User: The target is Immunity protein 22 from Pseudomonadota: MSLKDYSDEDDYYTQEFEKEGVVSIWVGLTDNANDPEELDALQDLCGVGYYELDNQEANCFDFNLVTLQELLEDISYSKSFMIDALDRAREKGLSEARWVIVQYEFEYNPSKVKREVSDDPVFLGCFSYVAE

The starting minibinder is: SRAEREEYVAESREYLERIAREHPDTPLGRALARFLRLLDEVGGDPREDEAVQARVEEIREAAKGTPKAWGINKAMRPLVLDASRRAQEREARR

Structure prediction before any mutation:
């Protein structure tokens, strides 16, 4: 038990984050998402309402600090966005992280979120990707 | 609401069914198929059913280290809770 149900909130279906050809990426700095049966990272930590579960992937290595490249290497389609994501991470000082979560077909915008947003994970950005 | 919970349960089930269909000859796909079948057949509370719990652990182990592990764990929970709720309803009717 314990996953929160946000489906009754006014903005659950209306955030308008769905976006063809875009992937949103967050990078985690602690082990705060180490129990996905009890916590939904996007909904609980990032204020996201509805998202398509088929479009979510995540990775970690027992929450050890590793390079973002290592975290993204086995994520689907990552060859098409890896360089852009690593460049953005370098600019933000986030070349290493403990976990990553990505959401395909999704253009997150933290300024549109009404719930409190945690400072971990850090939103890395939105990137174009190619599903091949 | 009840309708929203039922939709969430159905979406979670369809997600797991899709993975099982796409990978039928893997430990993960076989464990998912058995799990879904057991949830349909369990008479009592699945949280206390040894066979269901064995399948949950088998699925967790088989999914470990894959990009889908978090989604799979998330999807199993509403199915177990729904089956538990139905079992409690049956007991209350006695």
């Amino acid at each position: 038990m314990s996953l929160k149900d946000y489906s009754d909130e006014d903005d659950y279906y209306t955030q308008e984050f769905e976006k063809e050809g875009v992937v949103s990426i967050w990078v985690g700095l602690t082990d705060n998402a180490n129990d996905p049966e009890e916590l939904d990272a996007l909904q609980d930590l990032c204020g996201v309402g509805y998202y398509e579960l088929d479009n979510q992937e995540a990775n970690c290595f027992d929450f050890n600090l590793v390079t973002l490249q290592e975290l993204l290497e086995d994520i689907s389609y990552s060859k098409s966005f890896m360089i852009d994501a690593l460049d953005r991470a370098r600019e933000k000082g986030l070349s290493e992280a403990r976990w990553v979560i990505v959401q395909y077909e999704f253009e997150y915008n933290p300024s549109k979120v009404k719930r409190e947003v945690s400072d971990d994970p850090v939103f890395l950005g939105c990137f174009s990707y190619v599903a091949e | 609401s009840r309708a929203e919970r039922e939709e969430y349960v159905a979406e979670s089930r369809e997600y797991l069914e899709r993975i099982a269909r796409e990978h039928p000859d893997t430990p993960l796909g076989r464990a998912l198929a058995r799990f879904l079948r057991l949830l349909d057949e369990v008479g009592g509370d699945p949280r206390e059913d040894e066979a269901v719990q064995a399948r949950v652990e088998e699925i967790r182990e088989a999914a470990k280290g894959t990009p889908k592990a978090w989604g799979i764990n998330k999807a199993m929970r509403p199915l177990v809770l729904d089956a538990s709720r139905r079992a409690q309803e049956r007991e209350a009717r006695r």

What is the site like?

Expert: It mixes acidic and hydrophobic residues. Binder W70 lies against target A33, P36, A58, F63 and W99, while binder R18, R60, K74 and R77 form salt bridges with target D54, E37, D40 and E38, respectively. All structures and binding effects here, however plausible, are computed rather than measured.

User: The first trial pairs W70->I with K74->W, changing those contacts on helix 4. What is the consequence for target engagement?

Expert: Probably far weaker engagement, with no reliable bound arrangement. Losing the aromatic packing, the salt bridge or both could explain it.

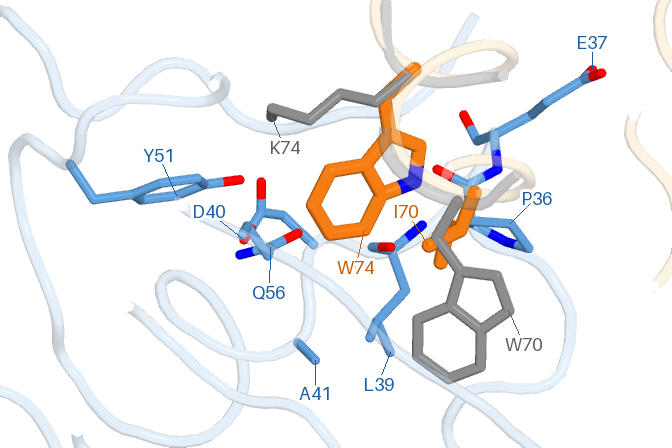
W70->I and K74->W overlaid on the earlier pose near target P36 and D40, with old side chains gray, new ones orange and target residues blue. Each close-up shows one of several predicted models, with close polar atoms joined by dashes; only those that persist from model to model count as bonds in the text.

User: Binder A75, in helix 4, grazes target L53. Should A75->S go into affinity maturation?

Expert: No; it is predicted to undermine binding severely. No dependable pose emerges, and so slight a contact hardly explains why.

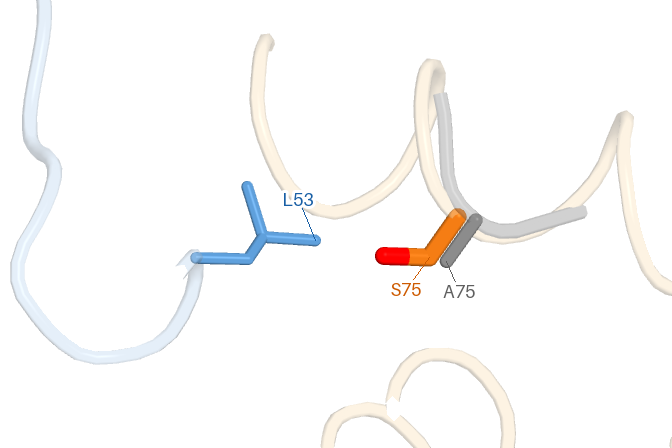
A75->S beside target L53.

User: Binder loop residue P67 rests on target E57 and I75, sharing a backbone hydrogen bond with A58. How does P67->A, with R60->V at helix 3's salt bridge, affect recognition?

Expert: Predicted recognition suffers greatly, leaving no convincing complex. Lost loop rigidity or lost charge may be responsible.

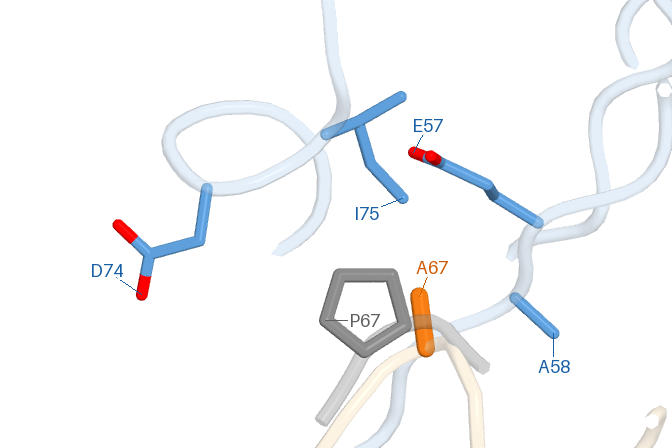
P67->A overlaid on the earlier pose near target E57, A58 and I75.

User: Binder loop residue E4 sits near the like charge of target D8. Does E4->R retain less affinity than the running best, still the starting design?

Expert: No, predicted affinity is about the same. Arginine touches target S7 and D8 and hydrogen-bonds to S7's backbone, so relieving the repulsion seems insufficient.

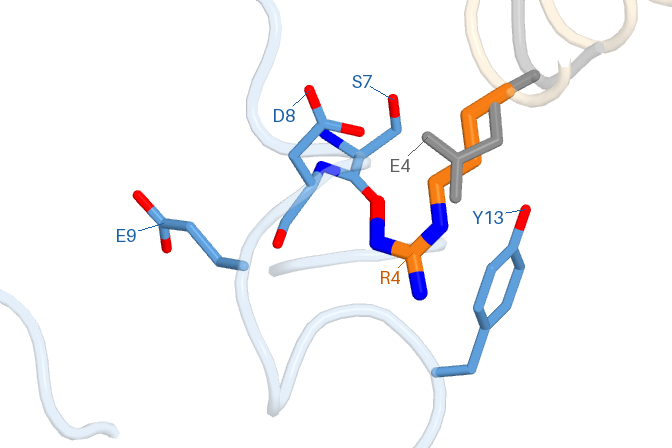
E4->R near target S7 and D8.

User: Predict the consequence of E4->Y at that position, together with Y8->W in helix 1, where tyrosine brushes target L3.

Expert: Probably stronger engagement, making this the running best. Binder Y4 lies against target S7 and Y13, while binder W8 finds no stable contact. The added packing may help, but neither mutation is tested alone.

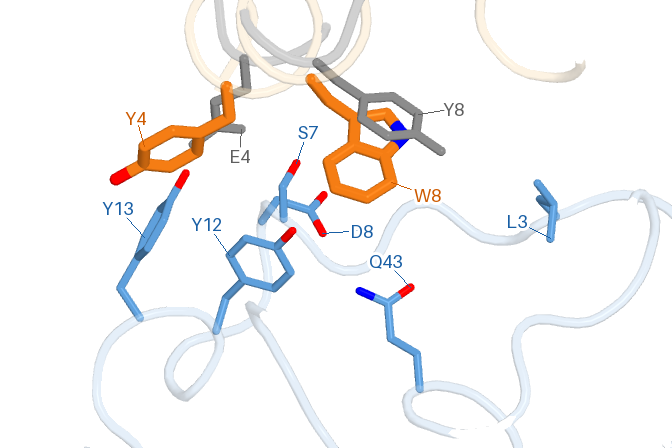
E4->Y and Y8->W near target L3, S7 and Y13.

User: Binder K74 now hydrogen-bonds to target Y51 besides pairing with D40. Should K74->Y go forward?

Expert: No; it seems to undermine modelled binding. Tyrosine contacts target P36, D40 and Q56 and hydrogen-bonds to A41's backbone, but binder W70 loses target P36. A neutral ring probably cannot replace the charge pair.

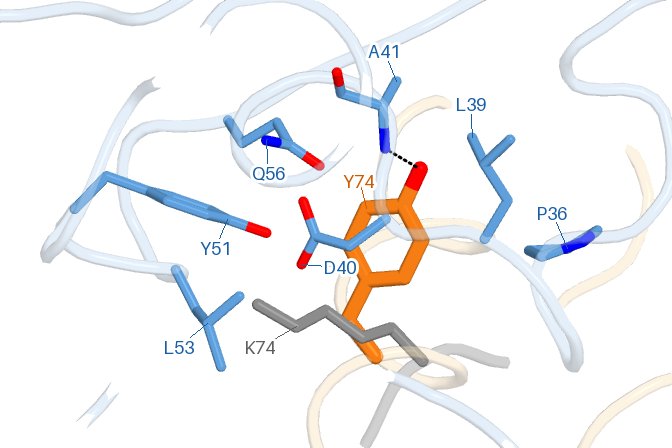
K74->Y near target P36, D40, A41 and Q56.

User: Binder R77, in helix 4, touches target L3 and pairs with E38. Could you help me understand how R77->Q affects recognition?

Expert: Predicted recognition improves, and the running best takes on Q77. Glutamine keeps the target L3 contact without the salt bridge. Perhaps that bridge does not repay the cost of restraining a long, charged side chain.

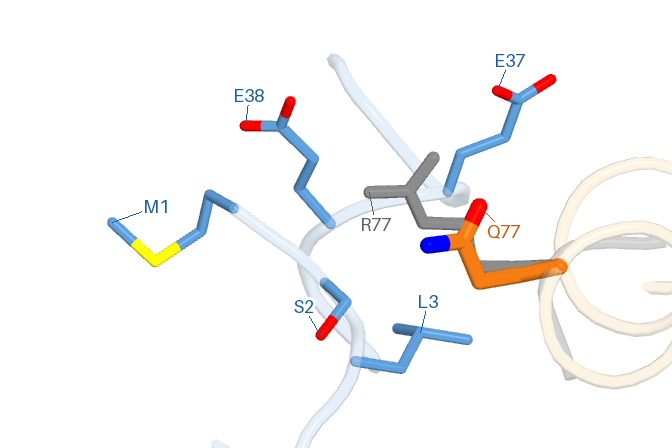
R77->Q near target L3 and E38.

User: Binder S1, in the opening loop, has no lasting target contact. Does S1->T retain less affinity than the running best?

Expert: No, it is expected to retain about the same. Threonine reaches target D8, and binder R5 pairs with target D5, apparently to little benefit. Serine stays.

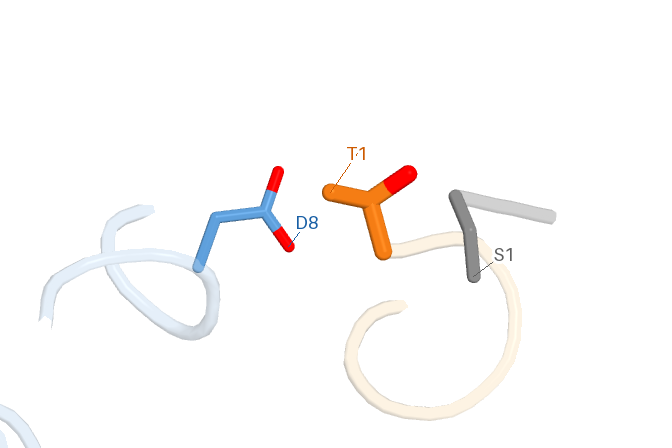
S1->T beside target D8.

User: Binder R60 still pairs with target E37, and binder P67 meets target E57, A58 and I75. Predict the consequence of R60->K with P67->I.

Expert: Probably weaker engagement. The salt bridge, packing and backbone hydrogen bond all survive, so the contacts do not explain it. Proline's restraint on the loop may matter, though lysine could also contribute to the loss.

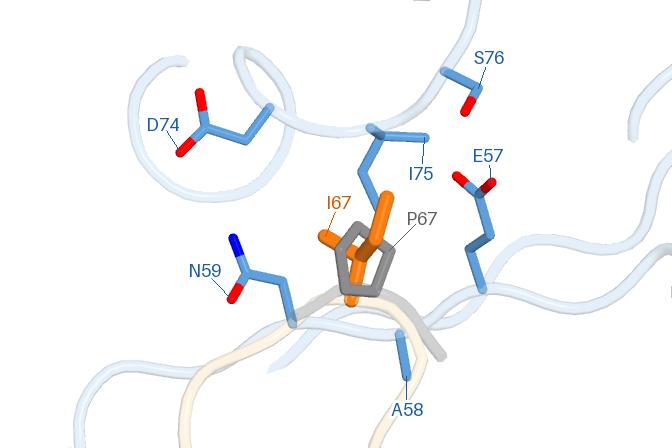
P67->I near target E57, A58 and I75.

User: In the running best, binder W8 lies against target L3 and D5. Should W8->F go into affinity maturation?

Expert: Optional; predicted binding seems unaffected, and tryptophan stays. Phenylalanine keeps target D5, while binder P78 picks up target L3. A smaller ring appears adequate.

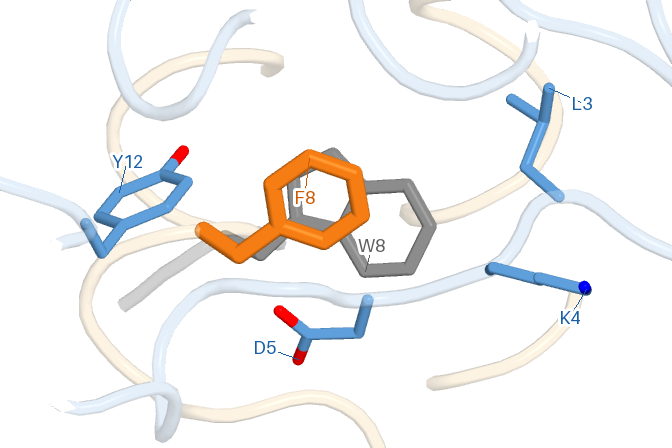
W8->F near target L3 and D5.

User: Binder Y4 now only skims target D5, while binder K74 contacts target L3, D40 and Y51. What do Y4->R and K74->R together do to recognition?

Expert: Recognition is predicted to suffer. Binder R4 meets target S7 and Y13. Binder R74 keeps the bonds to target D40 and Y51 and trades L3 for L53. These contacts do not reveal which mutation is costly.

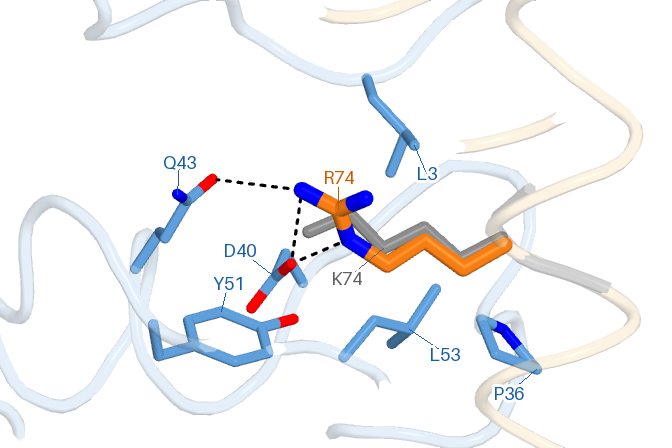
K74->R near target D40, Y51 and L53.

User: Binder Y15, in helix 1, covers target L53 and D54, and binder Q77 touches target L3. Does Y15->L with Q77->S retain less affinity?

Expert: Yes, it is predicted to retain less. Leucine keeps both of tyrosine's partners, while serine meets target M1 instead of L3. Either smaller side chain might fit less snugly.

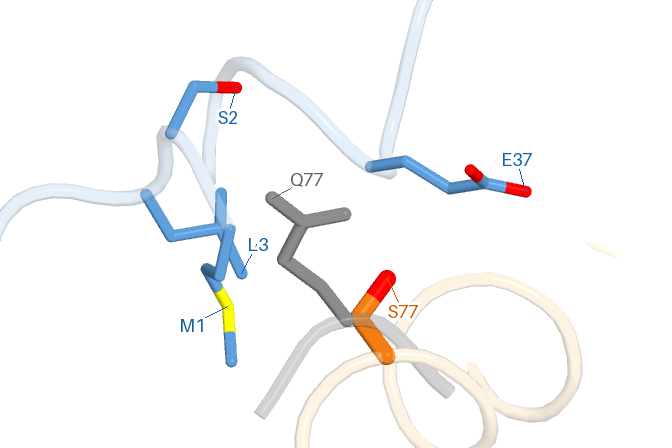
Q77->S near target M1 and L3.

User: Binder E7, in helix 1, grazes target Y13, and binder N73, in helix 4, rests on target P36. Predict the consequence of E7->A with N73->Q.

Expert: Probably no change in engagement, so neither is kept. Alanine makes no consistent contact and glutamine still meets target P36, suggesting tolerant positions. Binder K74 also swaps its hydrogen bond from target Y51 to Q56.

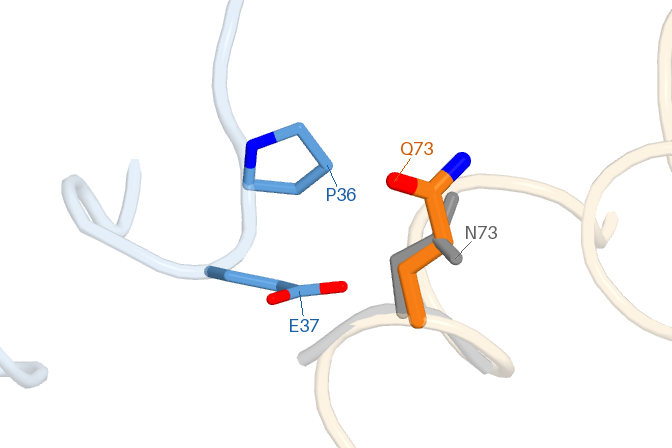
N73->Q near target P36 and E37.

User: Should Q77->S go forward alone, replacing the glutamine against target L3?

Expert: No; it undermines predicted binding even alone. Serine only brushes target M1, S2, L3 and E37, and is probably too short to pack well. This could account for at least part of the loss in the paired trial.

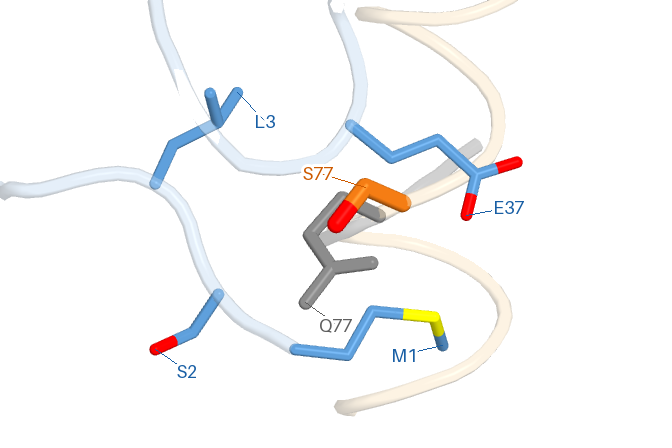
Q77->S near target M1, S2, L3 and E37.

User: I wonder how Y4->H affects recognition, given tyrosine's marginal contact with target D5.

Expert: Modelled recognition looks essentially the same, and tyrosine stays. Histidine settles against target S7 and Y13, so another polar ring seems to serve as well.

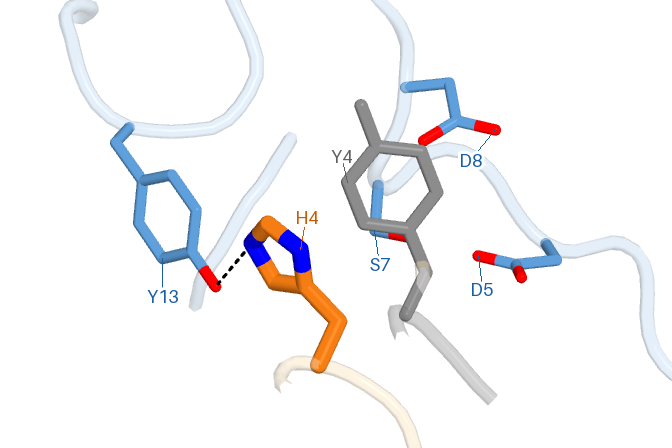
Y4->H near target D5, S7 and Y13.

User: Binder G71, in helix 4, scarcely reaches target L53, and binder K74 contacts target L3, D40 and Y51. Does G71->N with K74->R retain less affinity than the running best?

Expert: No, it is predicted to hold more, and both mutations are kept. Asparagine hydrogen-bonds to target L53's backbone and lies against L53 and Q56. Arginine preserves the bonds to target D40 and Y51 while touching L3, P36 and L53. Asparagine plausibly fills space glycine leaves empty, but no trial isolates either mutation.

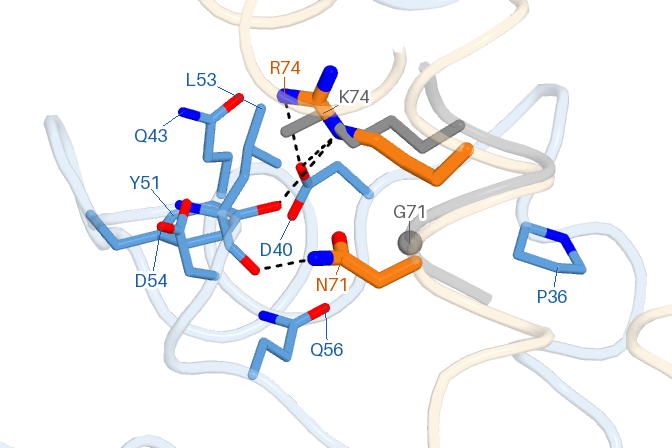
G71->N and K74->R near target D40, Y51, L53 and Q56.

User: Binder E11, in helix 1, leans on target Y50, and binder P67 retains target E57, A58 and I75. Predict the consequence of E11->R with P67->Q.

Expert: Probably much weaker engagement, with no trustworthy pose. That fits the other proline replacements, although the charge reversal could also hurt.

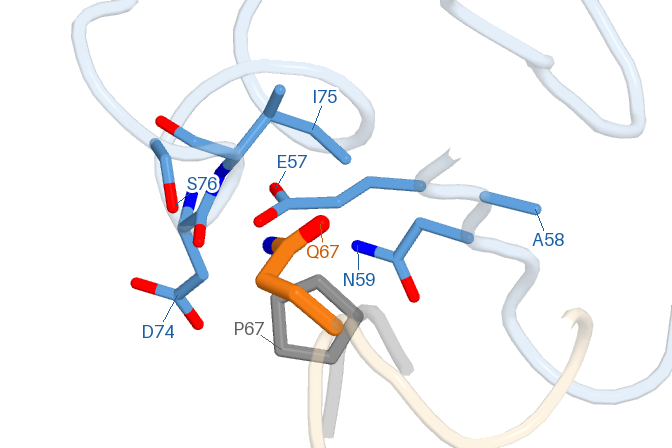
P67->Q overlaid on the earlier pose near target E57, A58 and I75.

User: Should P67->F, alone at that same contact, go into affinity maturation?

Expert: No; predicted binding falls sharply, and no credible complex forms. This trial isolates the position. Proline's compact, rigid ring probably shapes the loop for backbone pairing with target A58, which could explain why every variant replacing it fares worse.

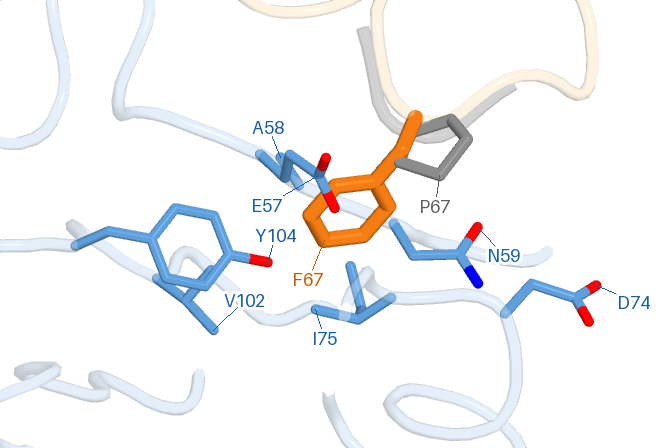
P67->F overlaid on the earlier pose near target E57, A58 and I75.

User: Binder L81, in helix 4, sits against target S2. How does L81->V affect recognition?

Expert: Predicted recognition improves, giving a new running best. Valine hardly reaches target S2, while binder R2 pairs with target D8 and binder Y4 meets target L3. Binder N71 loses its packing against target L53. A smaller side chain may let the target's N-terminal segment settle more comfortably.

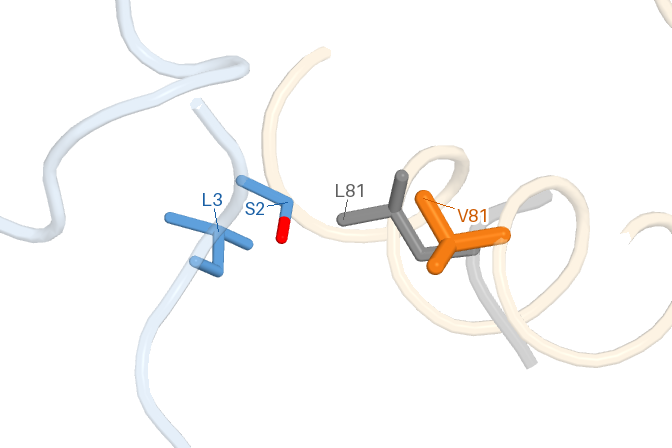
L81->V near target S2 and L3.

User: Which design is best overall?

Expert: The one carrying E4->Y, Y8->W, G71->N, K74->R, R77->Q and L81->V, which is predicted to bind far better than the start: SRAYREEWVAESREYLERIAREHPDTPLGRALARFLRLLDEVGGDPREDEAVQARVEEIREAAKGTPKAWNINRAMQPLVVDASRRAQEREARR

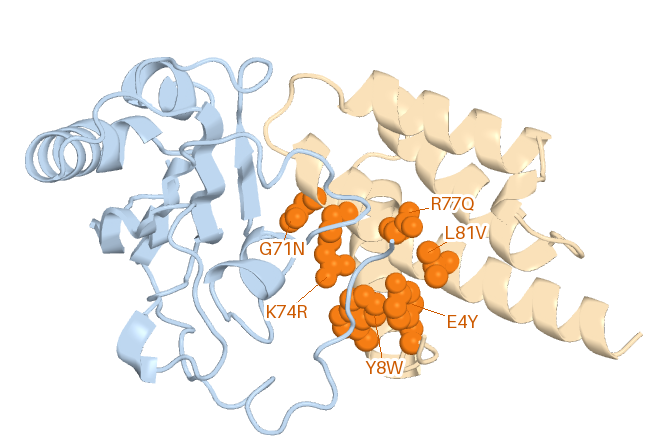
The final complex, with the target pale blue, the binder pale orange and side chains differing from the start as orange spheres.

User: What does this target want from a binder?

Expert: The predictions favor proline at binder position 67, pairing its backbone with target A58, and a large aromatic at binder position 70 against target A33, A58, C60, F63, W99 and I101, though that tryptophan is never changed alone. They favor a positive charge at binder position 74 facing target D40, with the best design combining arginine there and asparagine at 71. Binder R18, R60 and K68 meet further target acids, and binder Y15 covers target L53 and D54.

Along the target's N-terminal segment, the predictions favor rings at binder positions 4 and 8, glutamine over arginine or serine at 77, and valine over leucine at 81. They argue against replacing binder P67, putting tyrosine at 74 or serine at 75, and assuming that extra contacts always make a better design.